Recognition of a MarR family regulator by a helical minibinder

A protein surface that mixes hydrocarbon with charge poses a double problem: a partner must cover the nonpolar side chains while accommodating the ionic groups beside them. The target here, a MarR family transcriptional regulator from Actinomycetes, presented such a surface, largely on helices, to a minibinder of 69 residues.

Target sequence: MSRTPDRPPAPLSPEQQETWFAYMRVMLRLGYEMNRQLQTDSELSLPDYDVLNALADSPDGRLQLTALATRLAWERSRLSHHLQRMSARGLVERSPSATDRRATDAVLTAAGRAALAEATPGHADLVRRMFFDGLDPALLPPLRAALEQVHEQVLTHGTLPRPGQPQRRLPGLAAAD

Starting binder: QSKRRQELFYEIVALFSEGLATLRALTEEGDDAPESDGELKAAIRDAARRAALYYESRFDETYRKMLAA

Structure prediction before any mutation:
């Protein structure tokens, strides 16, 4: 059976294109604003905050570098470079893994935990103001359901391993009770 | 409509990818800058602000062209 001309992939429908553009606009602008807010109101960048949050959510403030990279969806080399930067600032440290001495753990320091705690209220307020305050509350359940469906497709068809545990809510973003 | 609109669609996707990469690179450059060099850190933050505005403007312009195509 010879390979004759294949049908080209179907383009996104007009409604899919509009939805995709809305998503892209939010990602770009919100990503900028989140990083700007942290840099202005704290000494953290958004990547710093994400690392600290992931470690704080972990038992004993510690994760193997590979698990941390998977949780952040970062390339291992990007994570390693960034951890070196954060270590020079006293926010994290590296140590031999408690479960595999040939592996390395990233470990949250007391200074890193304090920096996270100081930054979290203002960051949570930014997320509330920019993402939630203008959103009709009736849209929250269907938005969450849609995002969960998309996330499952990405986990199923993507190239990264599935996360090992359910993630807790981000510190400071959880509703009271 | 078709071909011109499709070209503009891919241009918007490319602008988005470039915008994200640019903002990530500026964040990393700011993280690499010495803590003692406040002028450099401020310049990098201003570059990020200008980049965000630039890409937003380019999105809006290109999208308007696509709708008119």
């Amino acid at each position: 059976m010879s390979r004759t001309p294949d049908r080209p992939p179907a383009p996104l429908s007009p409604e899919q294109q509009e939805t995709w553009f809305a998503y892209m606009r939010v990602m770009l602008r919100l990503g900028y604003e989140m990083n700007r807010q942290l840099q202005t109101d704290s000494e953290l960048s958004l990547p710093d905050y994400d690392v600290l949050n992931a470690l704080a959510d972990s038992p004993d403030g510690r994760l193997q570098l590979t698990a941390l990279a998977t949780r952040l969806a970062w390339e291992r080399s990007r994570l390693s470079h960034h951890l070196q930067r954060m270590s020079a600032r006293g926010l994290v440290e590296r140590s031999p893994s408690a479960t595999d001495r040939r592996a390395t753990d990233a470990v949250l320091t007391a200074a890193g935990r304090a920096a996270l705690a100081e930054a979290t209220p203002g960051h949570a307020d930014l997320v509330r103001r920019m993402f939630f305050d203008g959103l009709d509350p009736a849209l929250l359940p269907p938005l969450r359901a849609a995002l969960e469906q998309v996330h499952e497709q990405v986990l199923t068809h993507g190239t990264l391993p599935r996360p090992g545990q359910p993630q807790r809510r981000l510190p400071g973003l959880a509703a009271a009770d | 409509q078709s071909k011109r609109r499709q070209e503009l669609f891919y241009e918007i996707v490319a602008l988005f990818s470039e915008g994200l990469a640019t903002l990530r690179a500026l964040t990393e450059e700011g993280d690499d800058a010495p803590e003692s060099d406040g002028e450099l850190k401020a310049a990098i933050r201003d570059a990020a602000r200008r980049a965000a505005l630039y890409y937003e403007s380019r999105f809006d312009e290109t999208y308007r062209k696509m709708l008119a195509a």

All structures and binding effects described here were computed, and however reasonable they look, none was measured.

Mutant 1. The edit R24Q replaced an arginine in the binder's first helix that lay against target Arg78. Introducing it raised the predicted affinity. Gln24 only grazed that arginine, so the benefit probably came from relieving repulsion between positive charges. Elsewhere, binder Arg5 gained bonds to target Gln17 and Glu18, and binder Phe9 traded target Phe21 for Trp20. This mutant became the working design.

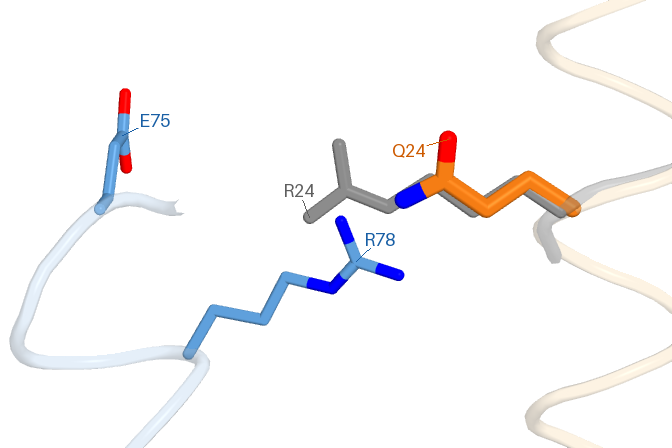
R24Q is shown near target Glu75 and Arg78, with the old side chain gray, the new one orange and target residues blue. Here and below, any dashes link polar atoms that lie close in one sampled model; some don't hold up in repeat predictions, and the text doesn't count them.

Mutant 2. L20M changed a first-helix leucine that scarcely reached target Leu28, and F59M changed a second-helix ring resting on target Phe21, Met24 and Arg25. When the pair was tried, modelled binding rose. Binder Met20 met target Met27 and Leu28, while binder Met59 retained Phe21 and Met24. Flexible methionines may have fitted this nonpolar patch better, although neither edit could be credited separately. Both were carried forward.

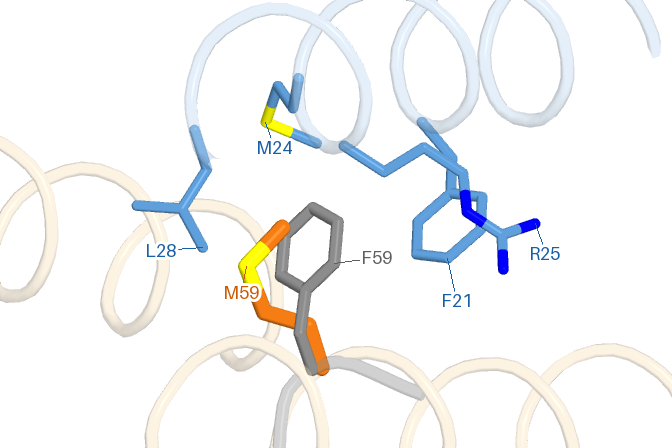
F59M is shown with target Phe21, Met24, Arg25 and Leu28.

Mutant 3. Y63V substituted valine for a second-helix tyrosine in contact with target Glu18 and Phe21. The edit seemed to hurt predicted binding severely. The complex could no longer be modelled with confidence; presumably a short, branched side chain could not cover the surface that the ring had. Tyrosine was retained.

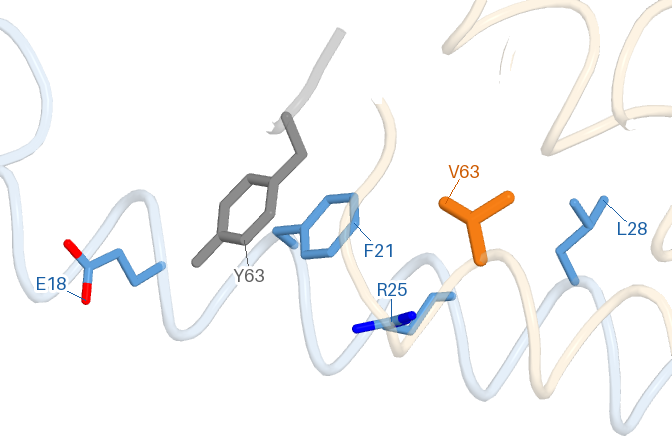
Y63V is overlaid on the earlier design's pose, beside target Glu18, Phe21, Arg25 and Leu28.

Mutant 4. Q1M altered the binder's N-terminal glutamine, which hydrogen-bonded to target Gln17 and the Leu12 backbone and touched Ser13 and Pro14. When introduced, it had little effect on computed binding. Methionine lay against target Ser13, Pro14 and Gln17 without those bonds, which were perhaps worth little at a chain end. The edit was not kept.

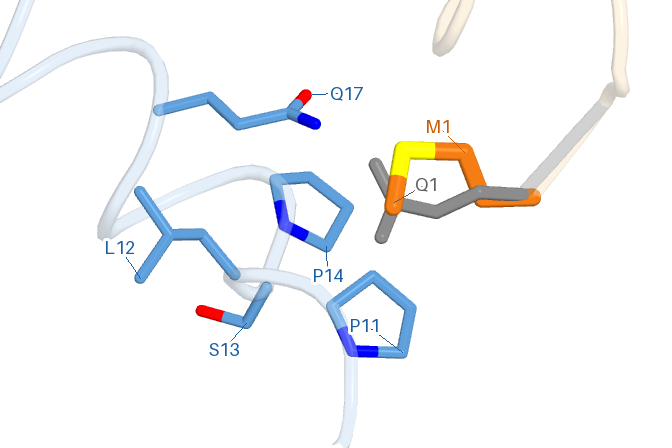
Q1M is shown with target Pro11, Leu12, Ser13, Pro14 and Gln17.

Mutant 5. F9S replaced a first-helix ring seated on target Leu12, Gln17 and Trp20, and R49H replaced a second-helix arginine lying on target Tyr32. Introducing both lowered the predicted affinity. Binder Ser9 reached only Gln17. Binder His49 kept Tyr32 and added a hydrogen bond to it, though neighbouring Ala48 lost touch with that ring. The missing phenyl group was the likelier cause, but the edits were not separated, and both were dropped.

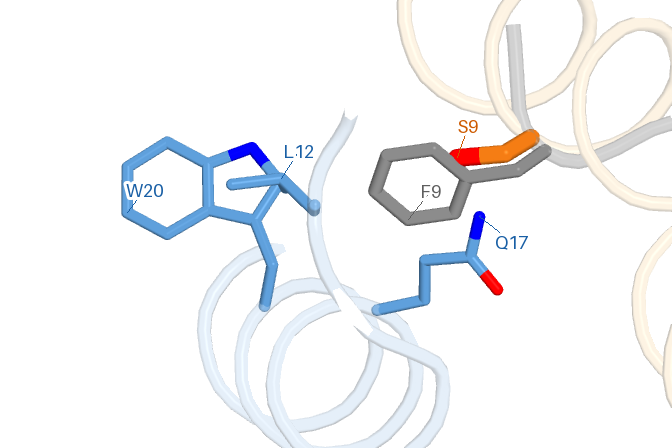
F9S is shown with target Leu12, Gln17 and Trp20.

Mutant 6. G30W placed tryptophan at a first-helix glycine that had no consistent contact with the target. It was tried, and binding rose in the model. The indole spread across target Gln39, Glu43, Leu44 and Ser45, and binder Lys41 formed a salt bridge with Glu43. The newly covered surface probably outweighed the packing lost by binder Leu23 and Thr27 against target Tyr32 and Asn35, respectively. The edit joined the working design.

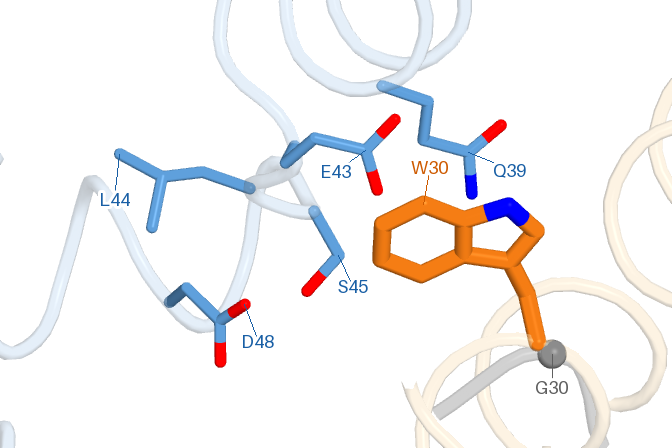
G30W is shown with target Gln39, Glu43, Leu44, Ser45 and Asp48.

Mutant 7. R5H changed a first-helix arginine that touched target Pro14, hydrogen-bonded to Gln17 and paired with Glu18; R49M changed the arginine on target Tyr32. Together they seemed not to matter for predicted binding. Binder His5 kept only the hydrogen bond, binder Met49 still met Tyr32, and binder Tyr63 and Leu67 parted from Glu18. Unless the edits offset each other, neither charge appeared essential. Neither edit was adopted.

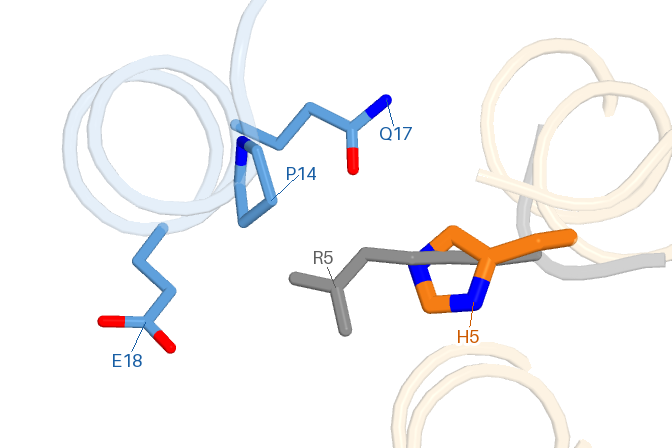
R5H is shown with target Pro14, Gln17 and Glu18.

Mutant 8. Y63F removed the hydroxyl from the binder tyrosine beside target Glu18 and Phe21. When introduced, it left computed binding about the same. Phenylalanine preserved both contacts, which, set against the valine result, suggested that the ring was the important part. The working design kept tyrosine.

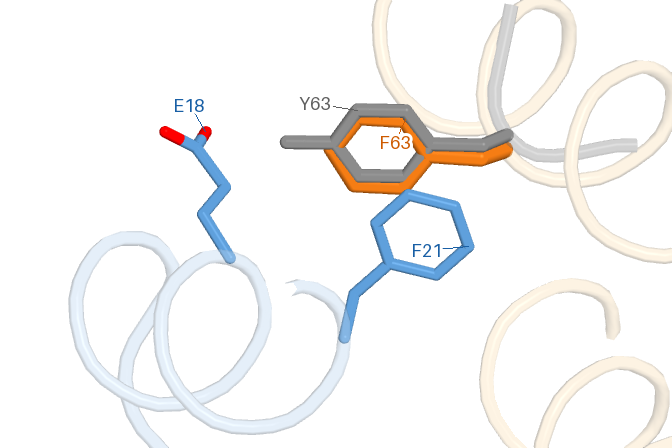
Y63F is shown with target Glu18 and Phe21.

Mutant 9. M66L exchanged a methionine late in the second helix that merely brushed target Gln17. Introducing it roughly maintained the predicted affinity. Leucine made the same marginal contact, so there was probably little to gain or lose, and methionine stayed.

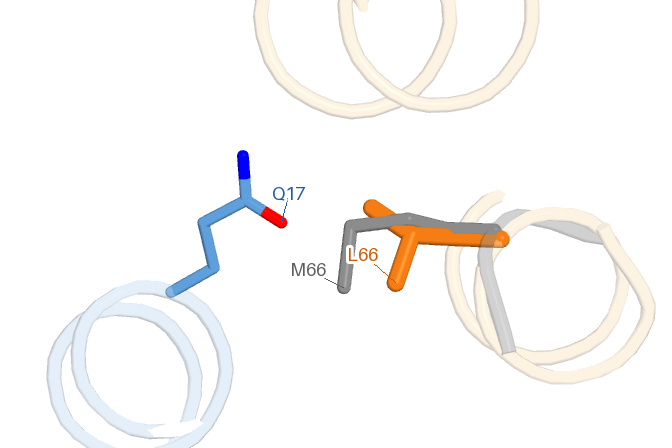
M66L is shown with target Gln17.

Mutant 10. F16P replaced a ring in the middle of the first helix that nestled among target Met24, Met27 and Leu28. When it was tried, modelled binding dropped sharply. Proline reached only Met24; binder Val13 lost that same residue, and binder Arg5 lost target Pro14 and Glu18. Lacking both a large side chain and an amide hydrogen, proline probably left a gap and disturbed the helix. The edit was rejected.

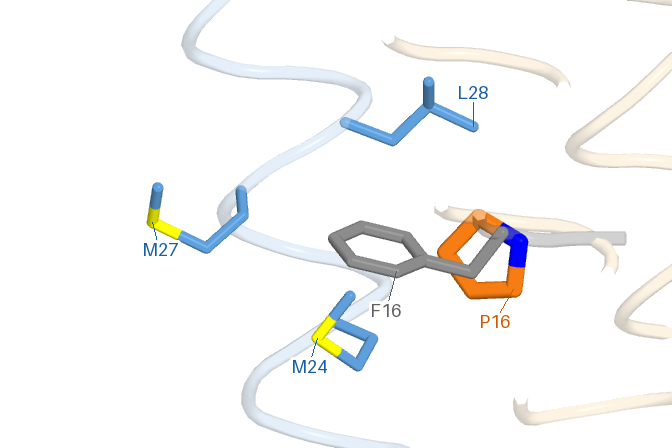
F16P is shown with target Met24, Met27 and Leu28.

Mutant 11. D60R reversed the charge of a second-helix aspartate paired with target Arg25. The edit seemed to make little difference to predicted binding. Binder Arg60 only skimmed target Phe21, while binder Thr27 and Glu56 gained packing against target Asn35 and Arg29. The lost salt bridge may have been worth little, as is common where water competes. The working design was unchanged.

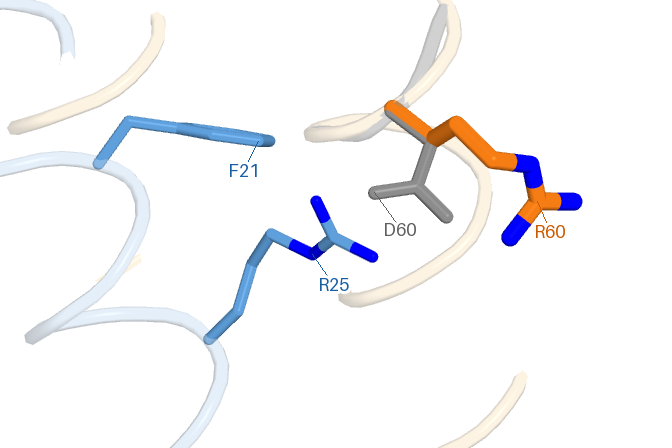
D60R is shown with target Phe21 and Arg25.

Mutant 12. E56I replaced the second-helix glutamate that formed a salt bridge with target Arg29. When introduced, it had no clear effect on computed binding. Isoleucine leaned on target Leu28 and Arg29, and binder Ala48 lost target Tyr32. Nonpolar contact may have roughly compensated for the ion pair. Glutamate was retained.

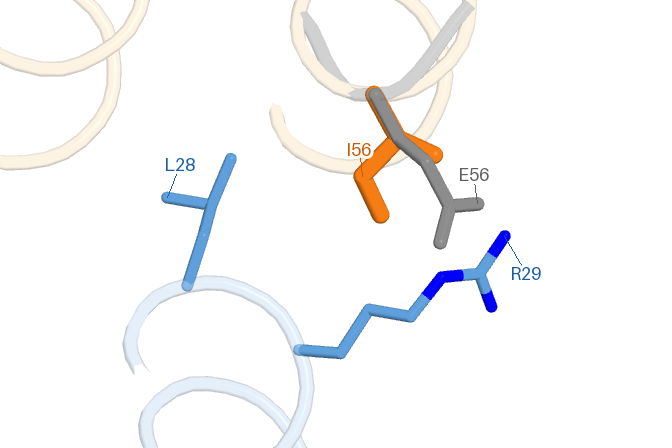
E56I is shown with target Leu28 and Arg29.

Mutant 13. K41R and D60Y altered second-helix residues paired with target Glu43 and Arg25, respectively. Introducing them kept the predicted affinity about level. Binder Arg41 preserved its salt bridge, binder Tyr60 rested on target Phe21 instead of pairing with Arg25, and binder Asp31 lost target His82. Position 60 again looked tolerant, but neither edit was carried forward.

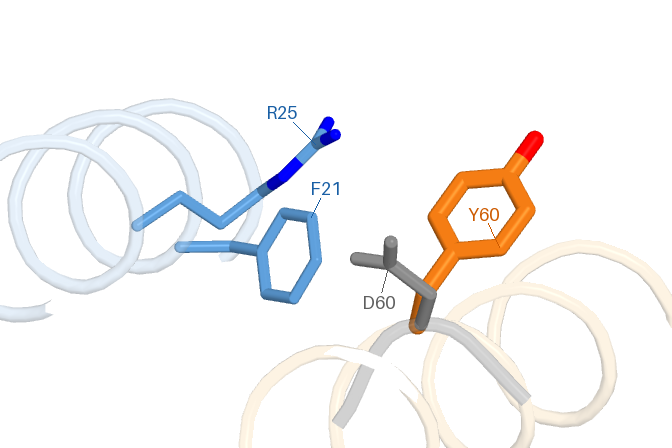
D60Y is shown with target Phe21 and Arg25.

Mutant 14. Q6N shortened a first-helix glutamine that touched target Pro11. It was tried, and binding held steady in the model. Asparagine hydrogen-bonded to target Gln17 instead, apparently an even exchange at the edge of the site. Glutamine stayed.

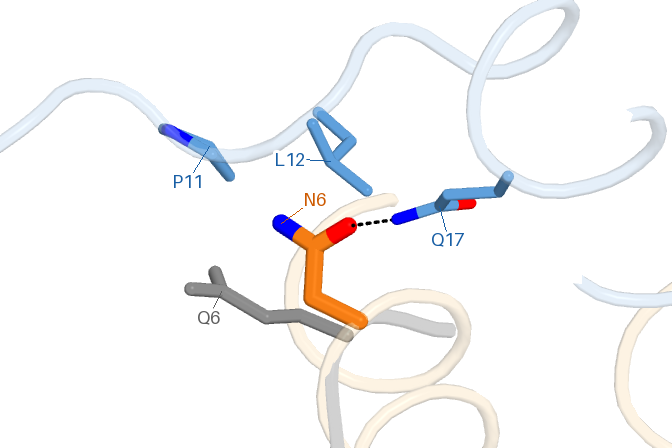
Q6N is shown with target Pro11, Leu12 and Gln17.

Mutant 15. A52K and D60K put lysines in the second helix, where alanine had lain against target Tyr32 and aspartate had paired with target Arg25. The combination seemed to hurt predicted binding greatly. The binder shifted, neither lysine found a lasting partner, and binder Arg5, Val13 and Lys41 lost target Pro14, Met24 and Glu43, respectively. Because position 60 had accepted arginine, crowding at position 52 was the more plausible cause, though it was not tested alone. Both edits were discarded.

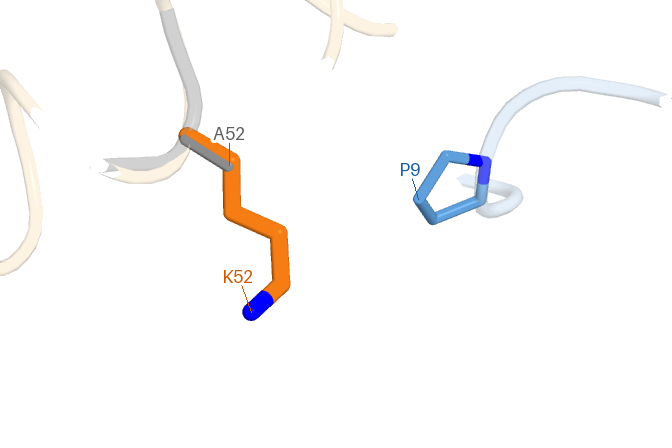
A52K is shown near target Pro9, with the old binder overlaid on the new pose.

The best design overall was mutant 6, which carried L20M, R24Q, G30W and F59M. It was predicted to bind far better than the starting binder, and its interface was modelled with confidence.

Final binder: QSKRRQELFYEIVALFSEGMATLQALTEEWDDAPESDGELKAAIRDAARRAALYYESRMDETYRKMLAA

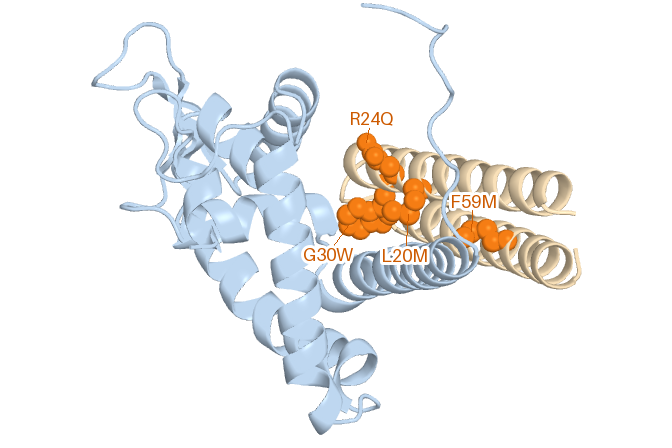
The whole final complex is shown with the target pale blue, the binder pale orange and side chains that differ from the start as orange spheres.

For this target, the predictions favored a nonpolar binder face along target Phe21, Met24, Met27 and Leu28. That face included Phe16, an aromatic ring at position 63 with or without a hydroxyl, and methionines at 20 and 59, judged as a pair. Beyond it, they favored tryptophan at binder position 30 against the target loop from Glu43 to Ser45, and neutral glutamine at 24 beside target Arg78. Less certainly, they favored a ring at binder position 9 near target Trp20 and a small residue at 52 against target Tyr32. The salt bridges from binder positions 56 and 60 were individually replaceable. The choices to avoid were arginine at 24, proline at 16, valine at 63 and, probably, serine at 9 and lysine at 52.